# Designing an antibody against a plasminogen kringle domain

The target is a kringle domain of plasminogen from the tammar wallaby, Notamacropus eugenii. Plasminogen is the precursor of plasmin, the enzyme that dissolves blood clots.

Target sequence: DCKSGNGRNYRGTLSKTKSGITCQKWSDLSPHVPNYAPSKYPDAGLEKNYCRNPDDDVKGPWCYTTNPDIRYEYCDVPEC

The binder is an antibody Fv that starts as: VH: QVQLQESGPGLVKPSQTLSLTCSFSGFSSSSLYSAFGWIRQPSGKGLEWLAYILSSVDGEYNPSLKSRLTISKDTSKNQVSLKITSVTAADTAVYFCARLRDGYFLYWGQGTLVTVSS VL: DIQMTQSTSSLSASVGDRVTITCRASQRIGIFLAWYQQKPGKAVKLLIYYASRLQSGVPSRFSGSGSGTDYTLTISSLQQEDFATYFCQQFYSKTLTFGQGTKLEIK

A model of the two together, with the target as the first chain:
């Protein structure tokens, strides 16, 4: 359950942000409307509410959060 | 009920560092989970987004300015701060802090004017 | 960076007019667009988010539309208090950009 590089290919099951906020499911539309959704990016591993990096962000895997005030946060995925 | 108040130096000399503070209240909870941003407006010009912070260390910066910007939070004081290094006359503007929700700015402060002049 | 263009910098209108303000994105940004109202001496006010959703407390004469690159803010019957500067802002990207603003003035 670790990443290499930016974690573009990370497929682990971490589902909380660095701040401890539970991730929103990628398929949910609430509290945040995703611009990265499984239906649009079927090969990006946008499974359940797991931390992912569909946009190859240099800061690593992230998720939409279940806190309606915070759209997304980065996850603390350890390096391999 | 929701209150945001910017505080800044008013006048800063060129090449110095501009430090701004935003004090916030009226939200339910710790500032750790609240998201905030900074926006500026030079006189007679439009709005320019500078930075936002989602946690004490994570956030994003305007790419054209990112080498000069540092955003931070102090959760014990309910404050968000912005530093801009190596200021010039082009940094003269009204500076706003605002509560970020979902990528848009829900509540804004009144703004504080900063003038960069020798 | 995603550029947001408000091609009209100033627009004159009379009370009661239907007014349309436009905003264009340099790429498709979907519904990830907000509109703001700014008056001198007042805090900036969010009007519209997600391109068409009206923020709580905003009069129903305001509406927004668009889902690609071209967006409009419409005021169906202009009131005296609506004379202000209006800005669009995209939030499709993690880095945010505003349009240049459109000032709505008394004709």
């Amino acid at each position: 359950d670790c990443k290499s590089g930016n974690g573009r290919n990370y497929r682990g099951t971490l589902s909380k942000t660095k701040s401890g906020i539970t991730c929103q499911k990628w398929s949910d539309l609430s509290p945040h409307v995703p611009n990265y959704a499984p239906s649009k990016y079927p090969d990006a591993g946008l499974e359940k509410n797991y931390c992912r990096n569909p946009d190859d962000d240099v800061k690593g895997p992230w998720c939409y959060t279940t806190n309606p005030d915070i759209r997304y946060e980065y996850c603390d995925v350890p390096e391999c | 009920q929701v209150q945001l108040q910017e505080s800044g130096p008013g006048l800063v000399k060129p090449s110095q560092t501009l430090s701004l503070t935003c004090s916030f209240s009226g939200f339910s909870s710790s500032s750790l989970y609240s998201a905030f941003g900074w926006i500026r407006q030079p006189s007679g010009k439009g709005l320019e987004w500078l930075a936002y912070i989602l946690s004490s260390v994570d956030g994003e910066y305007n790419p054209s300015l990112k080498s000069r910007l540092t955003i931070s939070k102090d959760t014990s004081k309910n404050q968000v701060s912005l530093k801009i290094t190596s200021v010039t006359a082009a940094d003269t503007a009204v500076y706003f802090c605002a509560r970020l929700r979902d990528g848009y700015f829900l509540y804004w402060g009144q703004g504080t004017l900063v003038t960069v002049s020798s | 960076d995603i550029q947001m263009t408000q091609s009209t910098s100033s627009l004159s209108a009379s009370v009661g007019d239907r007014v349309t303000i436009t905003c264009r994105a340099s790429q498709r940004i979907g519904i990830f667009l907000a509109w703001y109202q700014q008056k001198p001496g007042k805090a900036v006010k969010l009007l519209i988010y997600y391109a068409s959703r009206l923020q709580s407390g905003v009069p129903s004469r305001f509406s927004g539309s668009g889902s690609g690159t071209d967006y409009t803010l419409t005021i169906s019957s202009l009131q005296q208090e609506d004379f202000a500067t209006y800005f669009c802002q995209q939030f499709y990207s993690k880095t945010l950009t505003f349009g240049q603003g459109t000032k709505l003035e008394i004709k």

The site spans strand residues W62, Y72, E73 and Y74 and the surrounding loops. These offer acidic groups (D55, D57, D69), basic groups (K18, K59, R71), polar side chains (S19, H32, N35) and hydrophobic ones (I21, V33, I70).

Target residues carry no prefix, while H: and L: mark the binder's heavy and light chains, each numbered sequentially. Every candidate is built from and compared with the best design so far, called the reference. All structures and binding outcomes here are computed estimates, and none has been measured.

## Contacts around Y72 and its neighbours

Candidate 1. H:Y52 packs against and hydrogen-bonds to Y72, L:I31 grazes V33, and L:Y50 rests on V33 and hydrogen-bonds to R71. With H:Y52M, L:I31R and L:Y50V, would the binder hold the target more firmly?

Prediction: No, far less firmly. No reliable bound structure emerges. Losing two tyrosines that each provide packing and a hydrogen bond is a plausible cause, but the three substitutions cannot be separated.

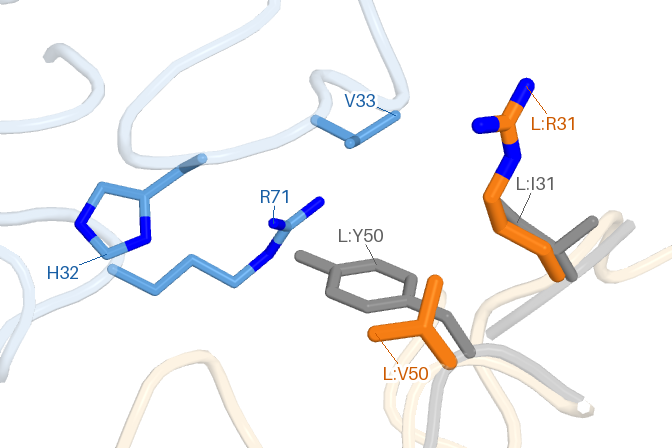
L:Y50V and L:I31R near target H32, V33 and R71, with old side chains gray, new ones orange and target residues blue. Each close-up shows one of several predicted models, with close polar atoms joined by dashes; the text goes by what most predictions agree on, which may be fewer bonds.

Candidate 2. H:A35 lightly contacts D69 and I70, and H:L54 lies against Y72 and E73. Do H:A35V and H:L54Y make a stronger or weaker binder?

Prediction: Weaker. H:Y54 keeps the leucine's partners, and H:V35 grazes D69. Nearby, H:Y33 moves from I21 to D69 and I70, H:D58 leaves Y74 and approaches the like-charged E73, and H:R99 loses its salt bridge to D69. The added bulk may push neighbouring charges into poorer positions.

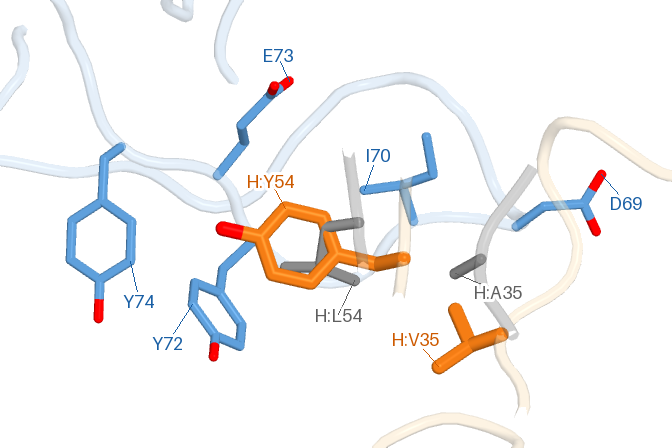
H:L54Y and H:A35V with target D69, I70, Y72, E73 and Y74.

Candidate 3. L:K94 forms salt bridges with D55 and D57 while lying against W62 and Y72. What is the verdict on L:K94V?

Prediction: Unfavourable, with far weaker binding. This substitution alone leaves the complex without a dependable pose. Lysine probably suits this pocket because its long hydrocarbon stem passes the aromatic rings and delivers a positive charge to the aspartates. Valine has neither the reach nor the charge.

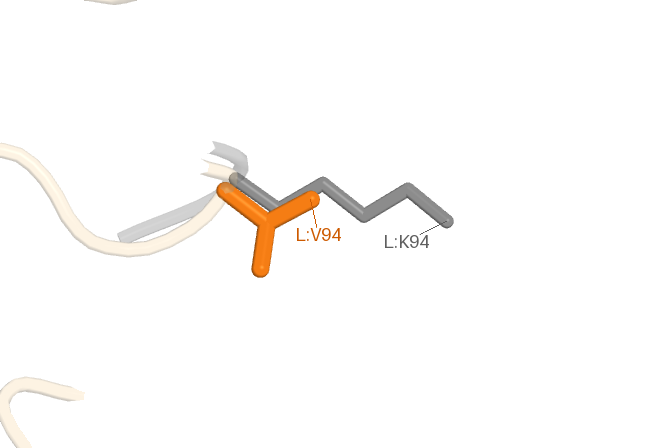
L:K94V, with the earlier binder laid onto the candidate's pose.

Candidate 4. H:S55 makes only marginal contact with S19 and E73. Is binding worse or better with H:S55N?

Prediction: Neither; it is about the same. The asparagine hydrogen-bonds to S19 and E73 and meets I70, while H:Y33 loses I21. The new bonds may only repay the cost of taking polar groups out of water. The starting design remains the reference.

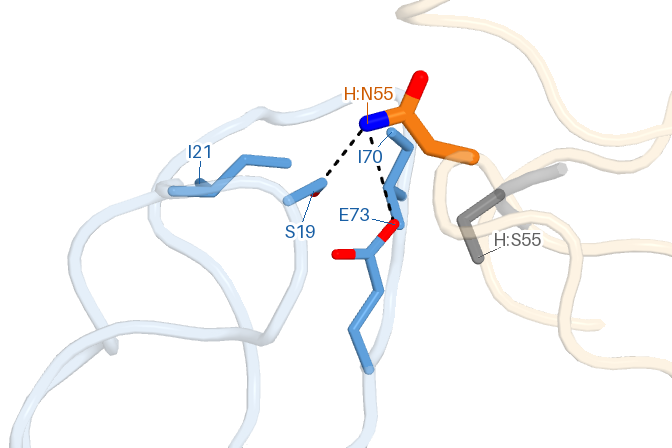
H:S55N with target S19, I21, I70 and E73.

Candidate 5. H:S34 grazes I70, L:Y92 meets N35 through packing and a backbone hydrogen bond, and L:K94 pairs with D55 and D57. Would H:S34Y, L:Y92N and L:K94Y give a firmer hold?

Prediction: No, a much looser one. The binder cannot be placed with confidence. Tyrosine cannot replace the lysine's salt bridges, a likely explanation given candidate 3, though the other substitutions may contribute.

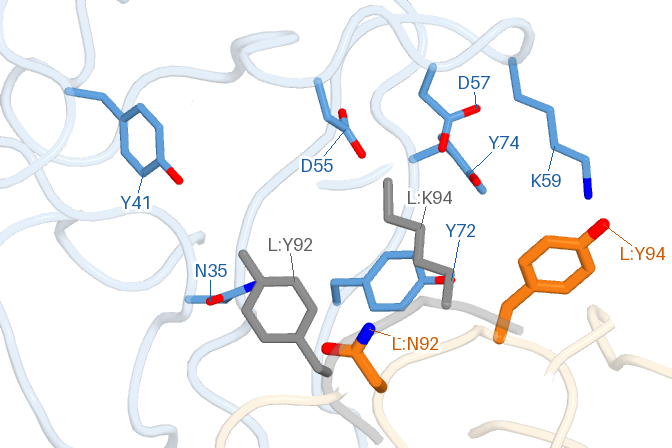
L:K94Y and L:Y92N with target residues including N35, D55, D57 and Y72.

## The flank at K18, K59 and Y74

Candidate 6. H:D58 forms a salt bridge with K18 and rests against Y74. Would you call the binder stronger or weaker after H:D58M?

Prediction: Weaker. Methionine spreads over Y72, E73 and Y74, but the salt bridge goes, and H:L54 loses contact with E73. The wider packing apparently fails to compensate for the lost charge pair.

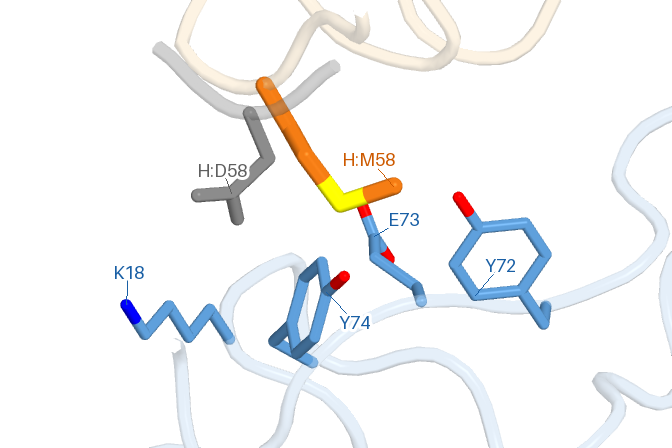
H:D58M with target K18, Y72, E73 and Y74.

Candidate 7. H:E60 pairs with K59 and hydrogen-bonds to Y74, although it sits near the like-charged D57. L:F32 covers V33, N35 and R71, and L:K94 occupies the acidic pocket. What is the verdict on H:E60F, L:F32W and L:K94V?

Prediction: Strongly unfavourable. No trustworthy pose is found. L:K94V is similarly damaging alone, so this candidate says little about the other two substitutions.

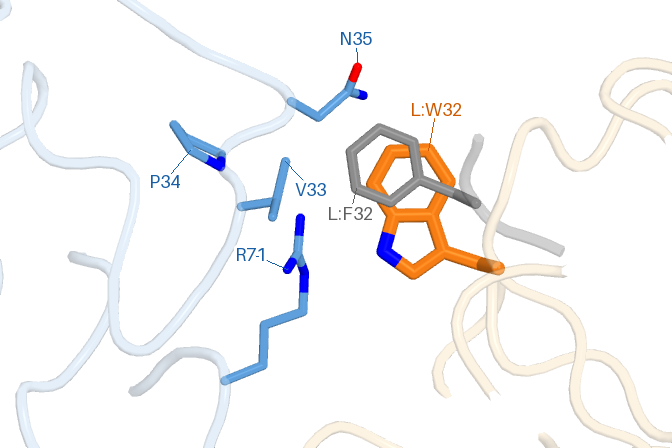
L:F32W with target V33, P34, N35 and R71.

Candidate 8. H:L54 touches Y72 and E73, whereas H:V57 has no consistent partner. Is binding worse or better with H:L54H and H:V57Y?

Prediction: Neither; it is essentially unchanged. H:H54 contacts I70 and Y72 and hydrogen-bonds to the Y72 backbone. H:Y57 contacts K18 and S19 and hydrogen-bonds to the S19 backbone. However, H:D58 loses K18 and Y74 and nears E73, so gains and losses may cancel. Neither substitution is kept.

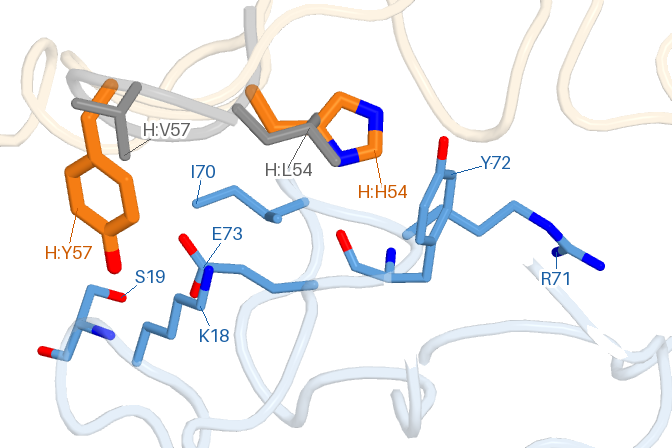
H:L54H and H:V57Y with target residues including K18, S19, I70 and Y72.

## The S19 and D69 loops and the acidic pocket

Candidate 9. H:S31 has no lasting target contact, and H:S34 only brushes I70. With H:S31T and H:S34L, would the binder hold on more firmly?

Prediction: Yes, more firmly. H:L34 packs against D69, and H:S55 gains a hydrogen bond to S19, while H:T31 still lacks a partner. Leucine may fill space that serine leaves open, although neither substitution is tested alone. Both enter the reference.

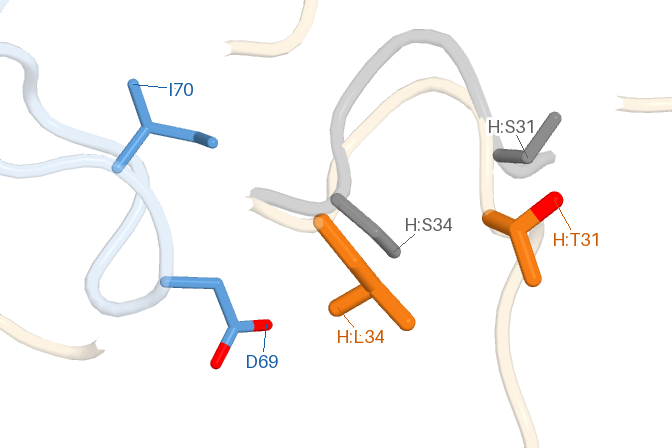
H:S34L and H:S31T with target D69 and I70.

Candidate 10. The backbone of H:G59 hydrogen-bonds to K59, and L:K94 engages D55, D57, W62 and Y72. Do H:G59D and L:K94F make a stronger or weaker binder?

Prediction: Far weaker. H:D59 keeps the backbone bond and adds a salt bridge to K59. L:F94 still lies against W62 and Y72, but the bridges to D55 and D57 vanish, as does that between H:D58 and K18. This suggests that aromatic packing cannot stand in for the pocket's charge pairing.

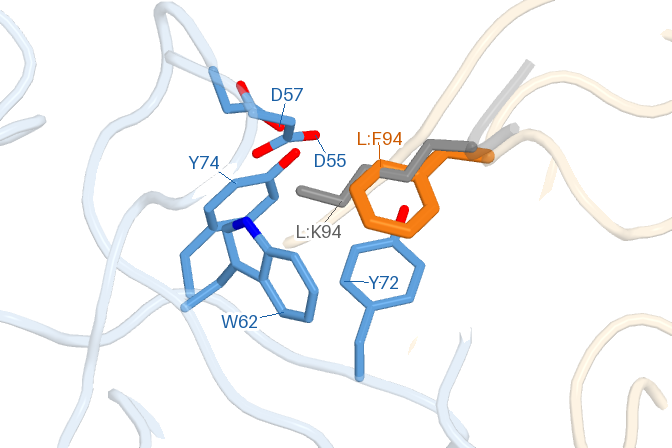
L:K94F with target D55, D57, W62, Y72 and Y74.

Candidate 11. H:L32 and L:F91 have no stable target contacts. In this reference, H:S55 hydrogen-bonds to S19 and E73 and touches I70. What is the verdict on H:L32Y, H:S55P and L:F91E?

Prediction: Favourable, with greatly improved binding. H:Y32 meets S19, H:P55 rests on I70 and E73, and L:E91 just reaches R71. H:Y33 also gains contact with S19, and H:S56 with K18, though H:L34 leaves D69. Proline may stiffen its loop in a useful shape, and glutamate may attract R71, but the credit belongs to the set. All three are carried forward.

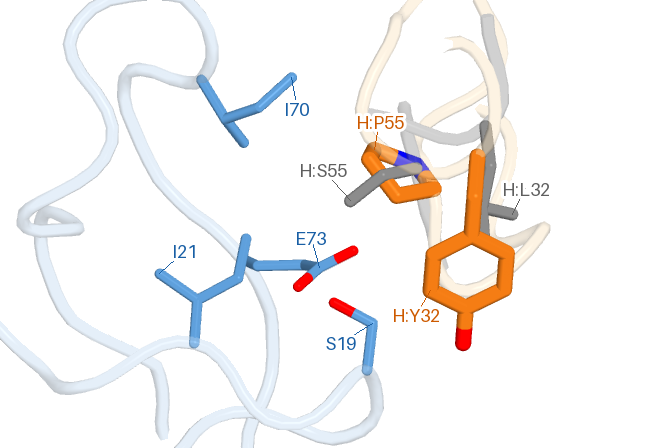
H:S55P and H:L32Y with target S19, I21, I70 and E73.

Candidate 12. H:A35 now only skims I70. Is binding worse or better with H:A35V alone?

Prediction: Neither; it is comparable, and the reference stays. Valine brushes D69 and I70, while neighbouring residues gain some contacts and lose others. This tolerance hints that H:L54Y is the liability in candidate 2, although the references differ.

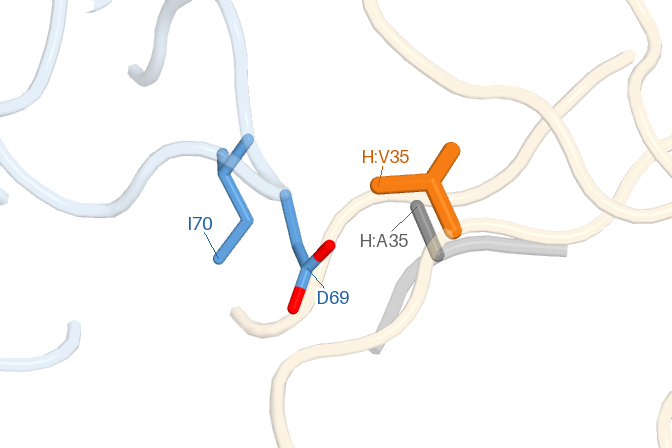
H:A35V with target D69 and I70.

Candidate 13. H:Y32 contacts S19, H:A35 skims I70, and H:P55 sits against I70 and E73. Would H:Y32F, H:A35V and H:P55V tighten the hold?

Prediction: No, they loosen it. Both valines touch I70, but H:F32 and H:Y33 lose S19, and H:V55 lacks the E73 contact. Since H:A35V alone is neutral, the likelier cause is losing the tyrosine hydroxyl, the proline's rigidity, or both.

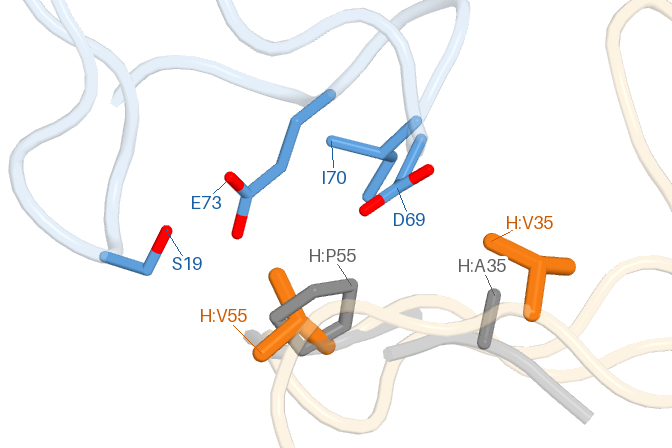
H:P55V and H:A35V with target S19, D69, I70 and E73.

## From the acidic pocket to V33 and R71

Candidate 14. H:D102 forms a salt bridge with R71, a hydrogen bond with H32 and a backbone bond with D69. H:P55 touches I70 and E73, and L:K94 pairs with D55 and D57. Is the binder stronger or weaker with H:P55N, H:D102W and L:K94Q?

Prediction: Much weaker. The pose is too uncertain to assign contacts. Glutamine is long and polar but uncharged, and tryptophan replaces a small acid with a bulky ring, so lost salt bridges at both places may be responsible.

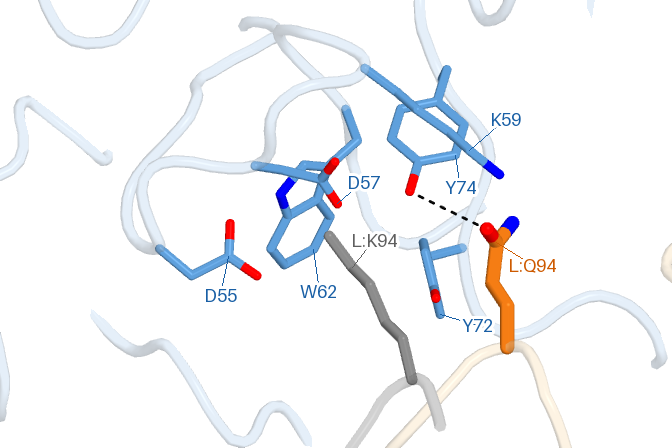
L:K94Q with target residues including D55, D57, W62 and Y72.

Candidate 15. H:P55 rests on I70 and E73, H:E60 engages K59 and Y74, and L:K94 fills the acidic pocket. What is the verdict on H:P55R, H:E60N and L:K94I?

Prediction: Unfavourable, with binding sharply reduced. Again no convincing complex forms. Isoleucine probably shares valine's shortcomings in the pocket, and removing the proline and glutamate may add to the damage.

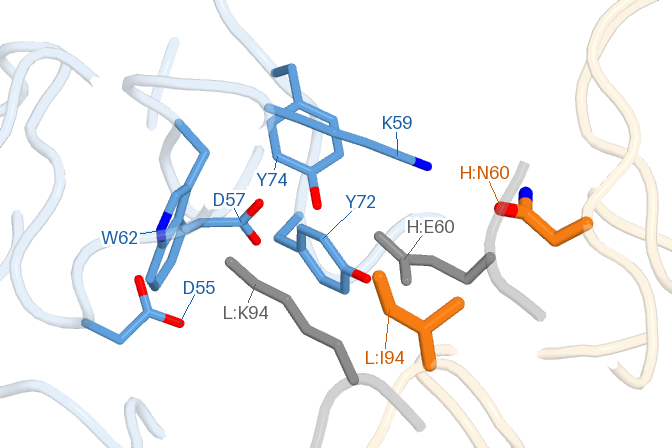
L:K94I and H:E60N with target D55, D57, K59, W62, Y72 and Y74.

Candidate 16. L:F32 lies across V33, N35 and R71. Is binding worse or better with L:F32L?

Prediction: Slightly better, and the substitution is kept. Leucine retains the same partners, while H:Y33 loses S19 and H:R101 loses its packing against D69. The contacts do not explain this small gain.

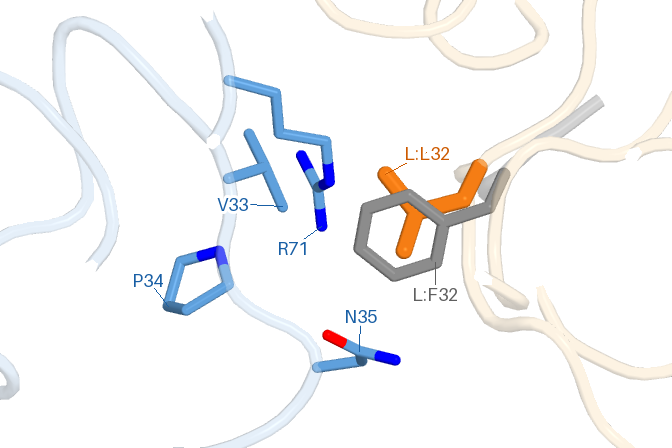
L:F32L with target V33, P34, N35 and R71.

## The whole interface

Candidate 16 is the best design overall and is predicted to bind far better than the start. It carries H:S31T, H:L32Y, H:S34L, H:S55P, L:F32L and L:F91E.

Final sequence: VH: QVQLQESGPGLVKPSQTLSLTCSFSGFSSSTYYLAFGWIRQPSGKGLEWLAYILPSVDGEYNPSLKSRLTISKDTSKNQVSLKITSVTAADTAVYFCARLRDGYFLYWGQGTLVTVSS VL: DIQMTQSTSSLSASVGDRVTITCRASQRIGILLAWYQQKPGKAVKLLIYYASRLQSGVPSRFSGSGSGTDYTLTISSLQQEDFATYFCQQEYSKTLTFGQGTKLEIK

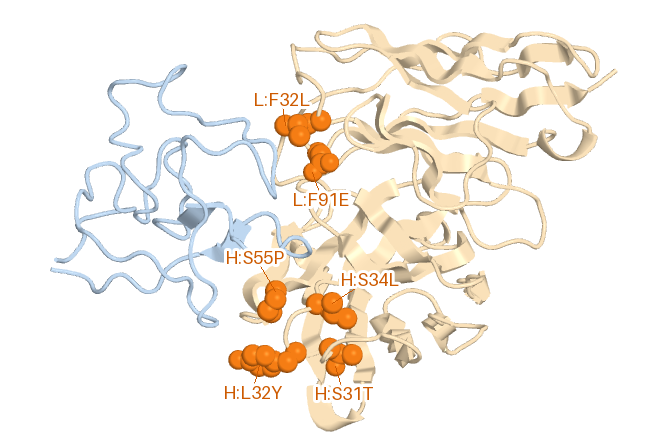
The final complex, with the target pale blue, the binder pale orange and side chains that differ from the start as orange spheres.

The predictions most clearly favour keeping L:K94, whose long, positive side chain lies against W62 and Y72 and pairs with D55 and D57. Every candidate that replaces it is predicted to bind far worse, although only valine is tested alone.

Around this pocket, the confidently modelled final interface matches charge with opposite charge: H:D58 with K18, H:E60 with K59, H:R99 and H:R101 with D69, and H:D102 and L:E91 with R71. Of these, only H:D58 is probed by itself, and the acid is preferred to methionine. Tyrosines H:Y33, H:Y52, L:Y50 and L:Y92 supply packing on I21, Y72, V33 and N35, respectively.

The predictions also favour H:T31 with H:L34, and the combination of aromatic H:Y32, rigid H:P55 and acidic L:E91. They give leucine a slight edge over phenylalanine at L:32. They argue against trading salt bridges for hydrophobic contact, against enlarging H:A35 and H:L54 together, and against assuming that extra hydrogen bonds will raise the predicted affinity.